Client: My target is a PadR family transcriptional regulator from Actinoplanes: MPEPTLLILTALSAQPLHGYGIVQSVLLLSGGEVKLRPGLLFGALDRLDQQGLIAVDREDEVGGRVRRYYRLSDRGAAVLAAQPRPRATVAVRPSLAGGAA
My starting nanobody, numbered sequentially, is: EVQLVESGGGLVQPGGSLRLSCAASGGTSSTNVWGWFRQAPGKEREFVAAIFWNIGHTAYADSVKGRFTISADNSKNTAYLQMNSLKPEDTAVYYCAKRNSEGLLDWGQGTLVTVSS

This is the structural model for those sequences.
Amino acid sequence: MPEPTLLILTALSAQPLHGYGIVQSVLLLSGGEVKLRPGLLFGALDRLDQQGLIAVDREDEVGGRVRRYYRLSDRGAAVLAAQPRPRATVAVRPSLAGGAA
Amino acid sequence: EVQLVESGGGLVQPGGSLRLSCAASGGTSSTNVWGWFRQAPGKEREFVAAIFWNIGHTAYADSVKGRFTISADNSKNTAYLQMNSLKPEDTAVYYCAKRNSEGLLDWGQGTLVTVSS
Repeated sequence: MPEPTLLILTALSAQPLHGYGIVQSVLLLSGGEVKLRPGLLFGALDRLDQQGLIAVDREDEVGGRVRRYYRLSDRGAAVLAAQPRPRATVAVRPSLAGGAA
Repeated sequence: EVQLVESGGGLVQPGGSLRLSCAASGGTSSTNVWGWFRQAPGKEREFVAAIFWNIGHTAYADSVKGRFTISADNSKNTAYLQMNSLKPEDTAVYYCAKRNSEGLLDWGQGTLVTVSS
């Protein structure tokens, strides 16, 4: 699976996002290394949707334009869970039940 | 609307240290995603550091790895950037960013850091 694909799935694991929100999250997750251009973004989103890994979550109007939000599907979440996490430092004070304080 | 206020910028000599703070007020987000960016004169804004609380992920630009550390205190709705071993090329306006409820980044007004002898 291409690295940009994995970053997109990771971005959507936190919340549904529209295209620009996905670009920003991928940039942040990659430490500034991956800057998705619109053509690459929407090509990847089309493929992920066709594969059933993401789906349209909702559409709303912002600034006079329709904005399409995507969400991770159950299959997409399973694919992401089967992957090693992106390289990162240890989380500080997560809010998960059963975790360390 | 969420308001982000940066502080801690200033003039410092090469090799020195500064700690930037970014306090958020107003609306809240269910995700605790913070970022620091910077923009030097005549250059595009560039990524510096980010922290994703929900997935336990931090990331840094290669140019600052080992020298800068991002952190956050969720009880104070504040993020920090500890900047050590500063170099003249670190001179820039530093911007704090925080993800809002729409999944976009809200931006602070910026704080100037000047590294010069």

Consultant: Every structure and outcome here is computed, with no lab measurement behind it.

Client: Would swapping binder Arg99 to Phe be a gain or a loss for binding?

Consultant: A predicted gain. In CDR3, Arg99 hydrogen-bonds to target Gln15 and Ser25. Phe gives up those bonds and rests against target Gln24 and Ser25 as the binder shifts, suggesting that this helix face favors a nonpolar ring. This mutant becomes the parent sequence.

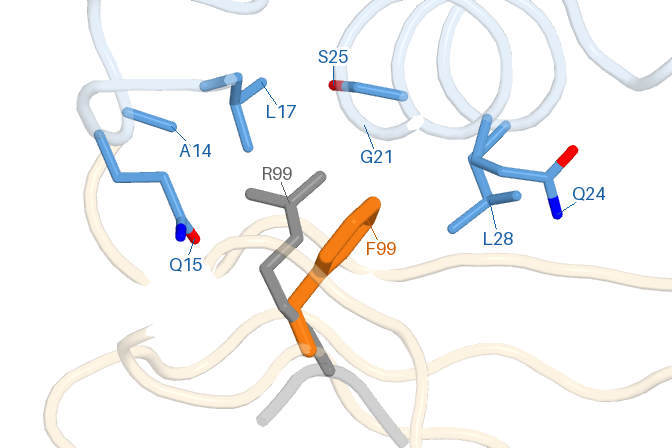
Arg99 to Phe near target Gln15, Gln24 and Ser25, with the old side chain gray, the new orange and target residues blue. Here and below, any dashes link polar atoms that lie close in one sampled model; the description keeps to bonds found in a majority of the models.

Client: Does Leu104 to Ile improve complementarity?

Consultant: No, predicted binding is about unchanged. CDR3's Leu104 lies against target His18 and Tyr20, whereas Ile only grazes His18 and Arg67. A new contact between binder Trp53 and target Pro94 may compensate. The parent sequence stays.

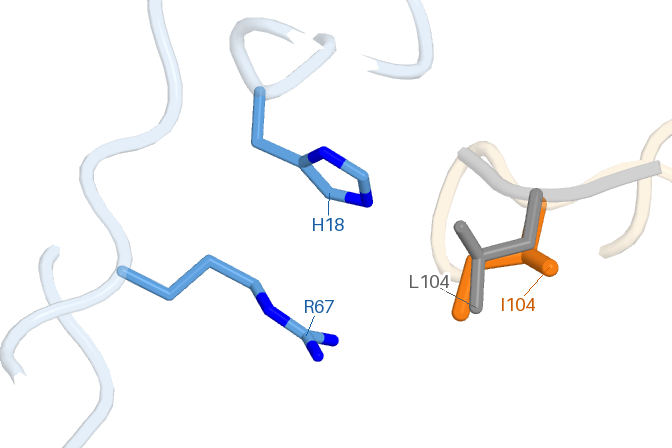
Leu104 to Ile near target His18 and Arg67, with the old binder overlaid on the new pose.

Client: Hypothetically, would Asn54 to Asp with Glu102 to Arg make binding worse or better?

Consultant: Worse, in the prediction. CDR2's Asn54 touches target Ala14 and hydrogen-bonds to its backbone, while Asp merely brushes target Arg93. In CDR3, position 102 keeps its backbone bond to target Tyr69 but loses the one to His18. Binder Phe99 gains contact with target Leu17, apparently too little to offset these losses.

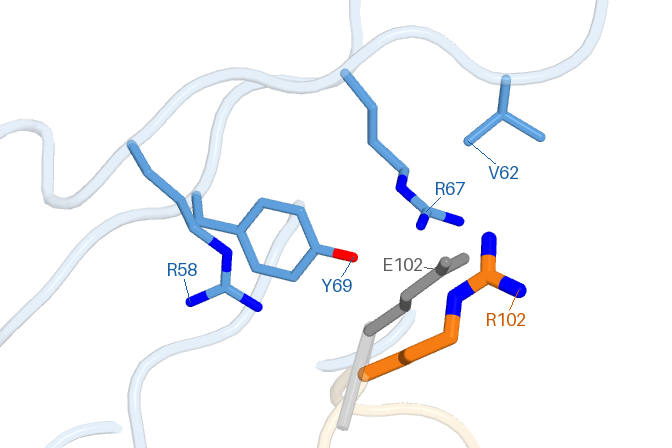
Glu102 to Arg near target Arg58, Arg67 and Tyr69.

Client: Would I regret ordering Phe52 to Met with Gly103 to Arg?

Consultant: Probably; predicted binding is far worse, with no reliable placement on the target. CDR2's Phe52 sits against target Leu28 and Leu29, and CDR3's Gly103 skims target Gln15, Leu17, His18 and Gly21. Losing the ring or crowding the glycine's space could be responsible.

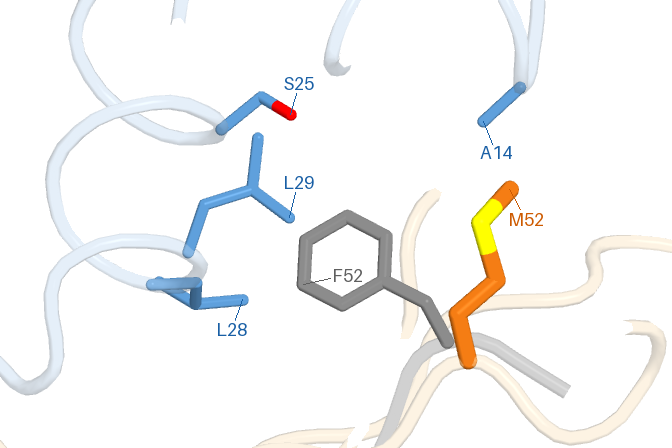
Phe52 to Met, overlaid on the parent pose near target Leu28 and Leu29.

Client: Is the mutant with Glu102 to Asp and Leu105 to Ile predicted to bind better?

Consultant: No, predicted worse. Asp102 loses the backbone bond to target Tyr69, and neighboring Ile105 hardly reaches target Gln24, which Leu covers. The binder shifts: its Phe52 gains contact with target Ser25, but its Phe99 loses that contact and its His57 loses a bond to target Leu29. The cost seems spread across the interface.

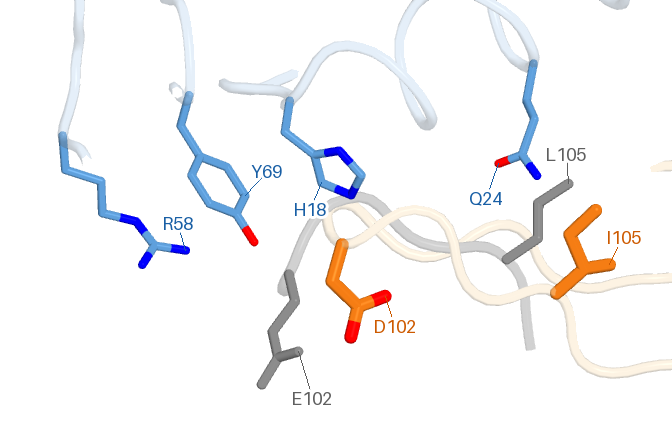
Glu102 to Asp and Leu105 to Ile near target His18, Gln24 and Tyr69.

Client: Would Phe52 to His with Asn100 to Leu be a gain or a loss?

Consultant: A large predicted loss, leaving no dependable binding mode. His puts a smaller, more polar ring where Phe meets target Leu28 and Leu29. CDR3's Asn100 only grazes target Gln15, so I suspect position 52, though the swaps aren't separated.

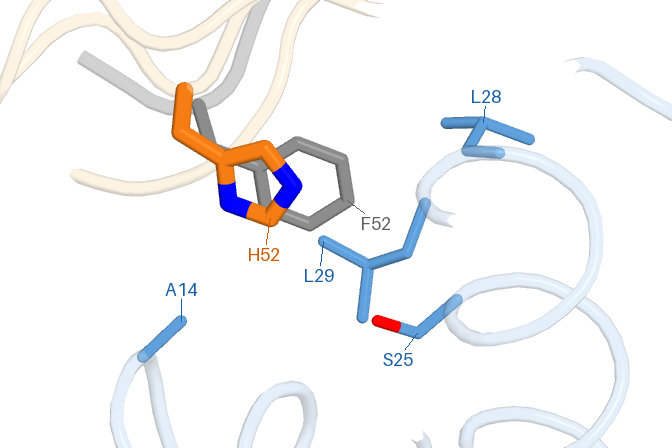
Phe52 to His, overlaid on the parent pose near target Leu28 and Leu29.

Client: Does Ala50 to Leu improve the fit?

Consultant: No, predicted binding worsens sharply, and the docking becomes uncertain. CDR2's Ala50 already touches target Leu28, as do binder Phe37, Phe47 and Phe52. A larger side chain probably takes the room that the target's leucine needs.

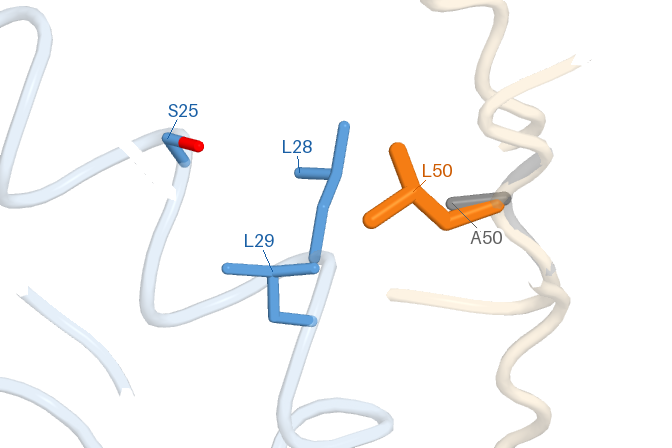
Ala50 to Leu, overlaid on the parent pose near target Leu28.

Client: Would Ala59 to Glu make binding worse or better?

Consultant: Far worse, as modelled, with no trustworthy arrangement of the complex. CDR2's Ala59 lightly touches target Leu28, Leu29 and Gly31. Glu likely pushes bulk and charge toward a nonpolar patch that offers it no partner.

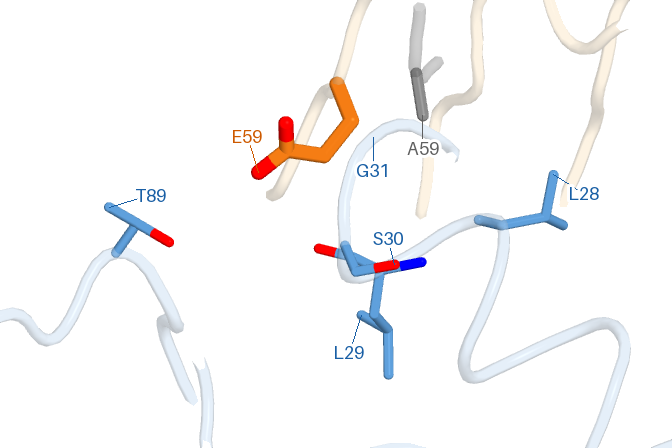
Ala59 to Glu near target Leu28, Leu29 and Gly31.

Client: Is His57 to Tyr something I'd regret ordering?

Consultant: Probably; predicted binding gets worse. At this CDR2 position, both residues lie against target Leu29 and hydrogen-bond to its backbone. The binder shifts, but the contacts don't explain the decline.

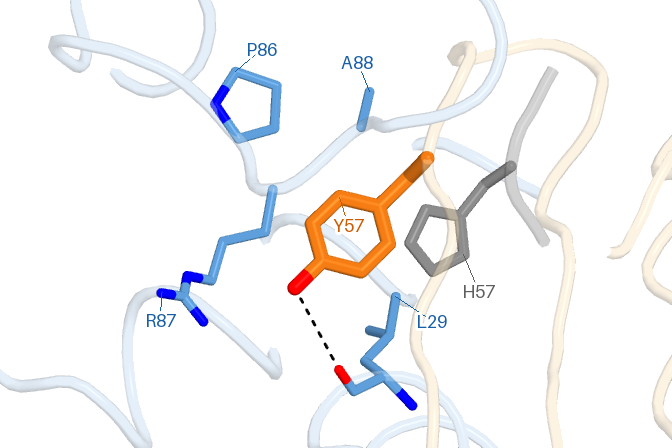
His57 to Tyr near target Leu29.

Client: Is Phe52 to His with Gly103 to His predicted to bind better?

Consultant: No, predicted far worse, without a credible docking. Phe52's contact with target Leu28 and Leu29 is again at stake, and His103 adds a ring where glycine passes close to target Leu17 and His18. Either could disrupt the fit.

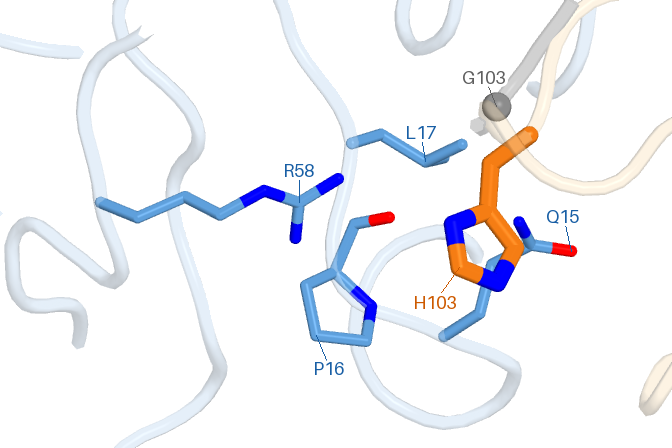
Gly103 to His, overlaid on the parent pose near target Gln15, Pro16 and Leu17.

Client: Would Phe52 to Pro with Ile55 to Thr be a gain or a loss?

Consultant: A large predicted loss; the complex has no well-defined geometry. Pro removes the ring beside target Leu28 and Leu29 and may distort CDR2. In the same loop, Thr offers less nonpolar surface than Ile55, which leans on target Ala14.

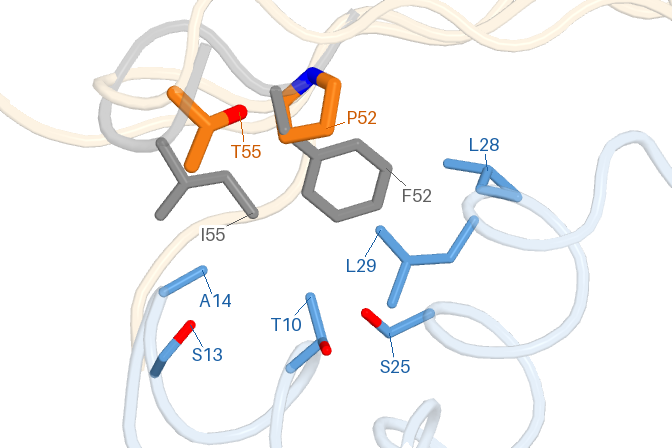
Phe52 to Pro and Ile55 to Thr, overlaid on the parent pose near target Ala14, Leu28 and Leu29.

Client: Does Phe52 to Tyr with Leu104 to Thr improve complementarity?

Consultant: Yes, predicted binding improves. Tyr52 keeps target Leu28 and Leu29, reaches Ala14, and hydrogen-bonds to Ser25's side chain and backbone. Thr104 trades packing on target His18 and Tyr20 for faint contact with His18 and Gln24, while binder Phe99 gains target Leu17. The new hydroxyl on the ring is a plausible explanation, though not isolated. Both swaps enter the parent sequence.

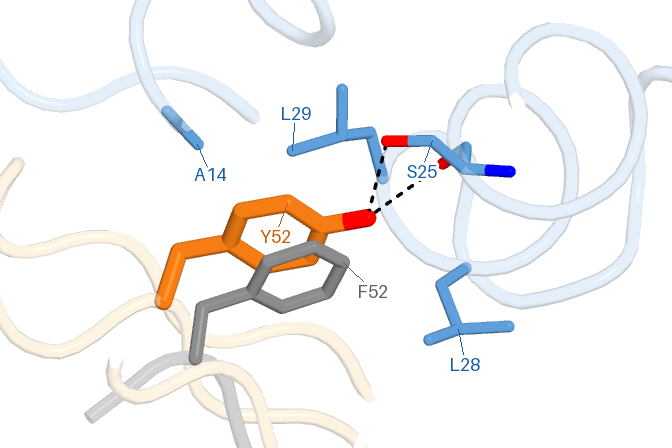
Phe52 to Tyr near target Ala14, Ser25, Leu28 and Leu29.

Client: Hypothetically, would Thr31 to Ser with Asn54 to Ser be worse or better?

Consultant: Predicted worse. CDR1's Thr31 rests on target Gln15, while Ser only brushes Ala14 and Gln15, and the binder shifts. Position 54 now has no consistent target contact with either residue, so the missing methyl group at 31 may matter.

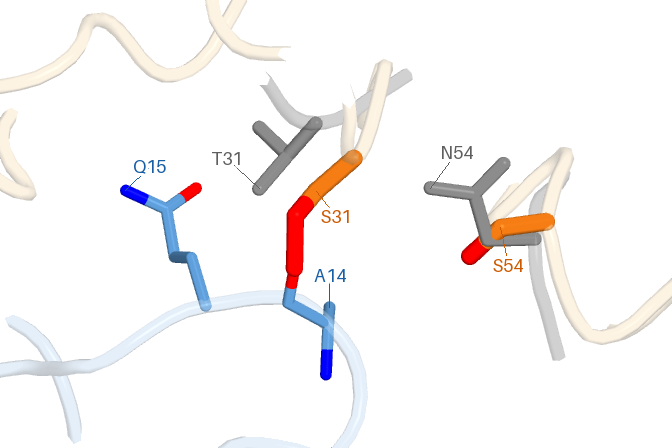
Thr31 to Ser and Asn54 to Ser near target Ala14 and Gln15, with the old binder overlaid on the new pose.

Client: Would I regret Thr31 to Leu with Leu105 to Gln?

Consultant: Probably; predicted binding drops steeply, and the binder's placement is unresolved. Leu may be too long for Thr31's spot against target Gln15, and Gln makes the contact with target Gln24 more polar. I can't apportion the effect.

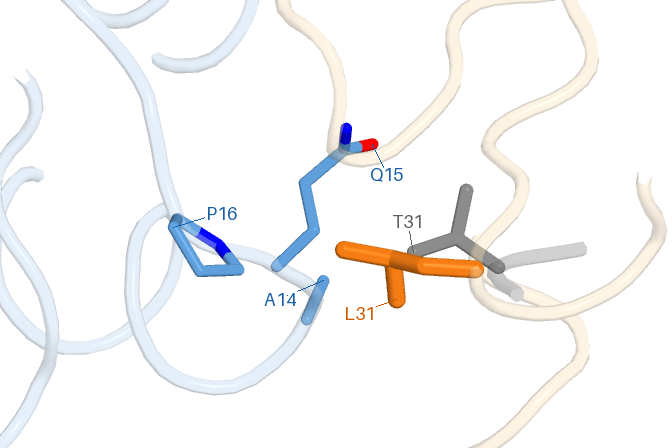
Thr31 to Leu, overlaid on the parent pose near target Ala14, Gln15 and Pro16.

Client: Is Tyr52 to Ile predicted to be the better binder?

Consultant: No, predicted far worse, with no convincing bound position. Ile cannot make Tyr's side-chain bonds to target Ser25 or offer a flat ring to Leu28 and Leu29. Since Phe is workable here, this lone swap suggests that shape matters beyond hydrophobicity.

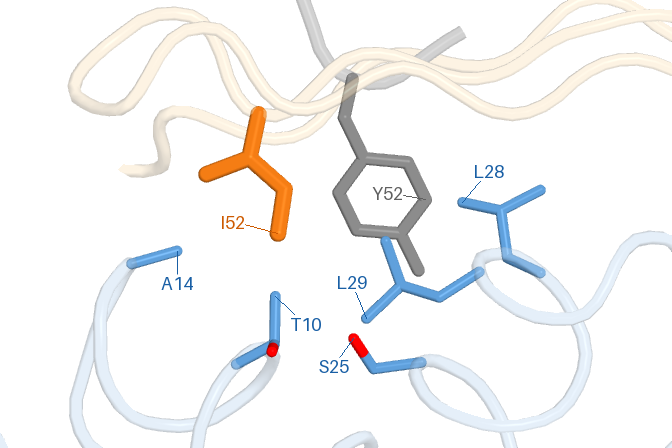
Tyr52 to Ile near target Ser25, Leu28 and Leu29.

Client: Would Glu102 to His be a gain or a loss?

Consultant: Neither, by prediction. Both residues bond to target His18 and Tyr69 through the binder's backbone, which may explain why the negative charge is dispensable. The parent sequence keeps Glu.

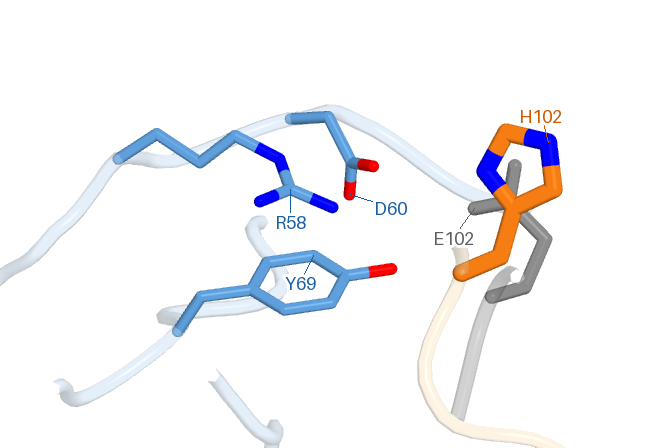
Glu102 to His near target Arg58, Asp60 and Tyr69.

Client: Does Thr31 to Val with Thr104 to Asp improve complementarity?

Consultant: Yes, predicted binding improves. Val, similar in shape to Thr, stays against target Gln15. Where Thr104 scarcely reaches the target, Asp hydrogen-bonds to His18 and forms a salt bridge with Arg67. That pairing may outweigh two lost backbone bonds, binder Asn100 to target Gln15 and binder Glu102 to target His18, though Val could also contribute. Both swaps join the parent sequence.

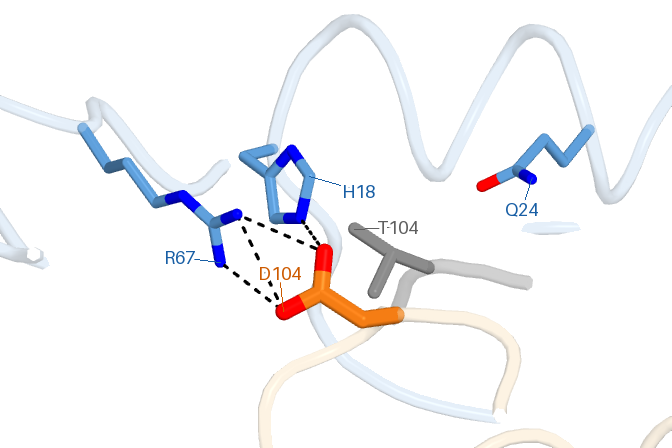
Thr104 to Asp near target His18, Gln24 and Arg67.

Client: Would Gly103 to Val with Asp104 to Asn make binding worse or better?

Consultant: Far worse in the prediction, which no longer settles on a docking. Gly103's backbone bonds to target His18, an approach that branched Val could obstruct. Asn lacks the charge for the salt bridge to target Arg67. Either or both may contribute.

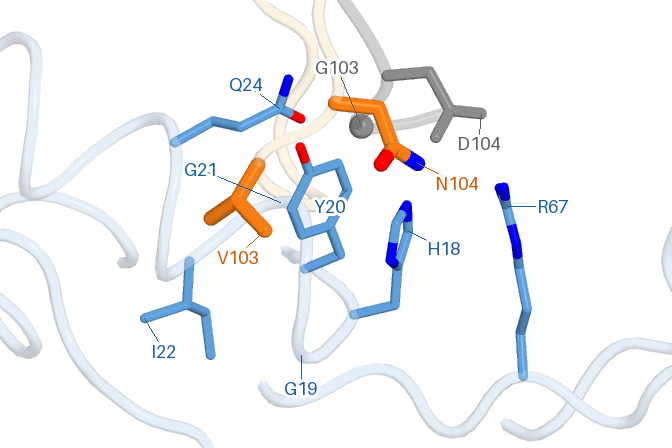
Gly103 to Val and Asp104 to Asn, overlaid on the parent pose near target His18, Tyr20 and Arg67.

Client: Which design comes out best?

Consultant: The one carrying Thr31 to Val, Phe52 to Tyr, Arg99 to Phe and Leu104 to Asp. It has a confidently modelled interface and is predicted to bind far better than the start: EVQLVESGGGLVQPGGSLRLSCAASGGTSSVNVWGWFRQAPGKEREFVAAIYWNIGHTAYADSVKGRFTISADNSKNTAYLQMNSLKPEDTAVYYCAKFNSEGDLDWGQGTLVTVSS

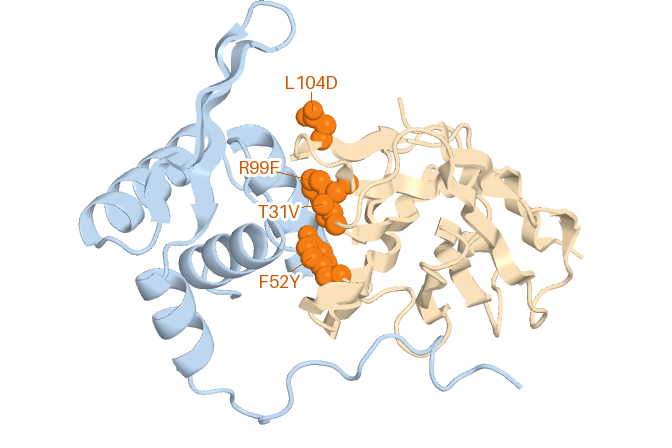
The final complex, with target pale blue, binder pale orange and side chains differing from the start as orange spheres.

Client: What does this target want from a binder?

Consultant: The predictions favor aromatic cover for the helix carrying target Gln24, Ser25, Leu28 and Leu29. Binder Phe37, Phe47, Tyr52 and Phe99 surround target Leu28, with Tyr52 also bonding to Ser25. Binder His57 holds target Leu29, Leu105 meets target Gln24, and a compact, branched Val31 meets target Gln15. Target His18 and Arg67 appear to suit an acidic side chain at binder position 104, while position 102 works through its backbone and accepts Glu or His.

They disfavor enlarging binder Ala50, placing Glu at 59 or Tyr at 57, and using anything tried at 52 besides Phe or Tyr. Keeping Gly103 also looks prudent, although its replacements only appear alongside other swaps.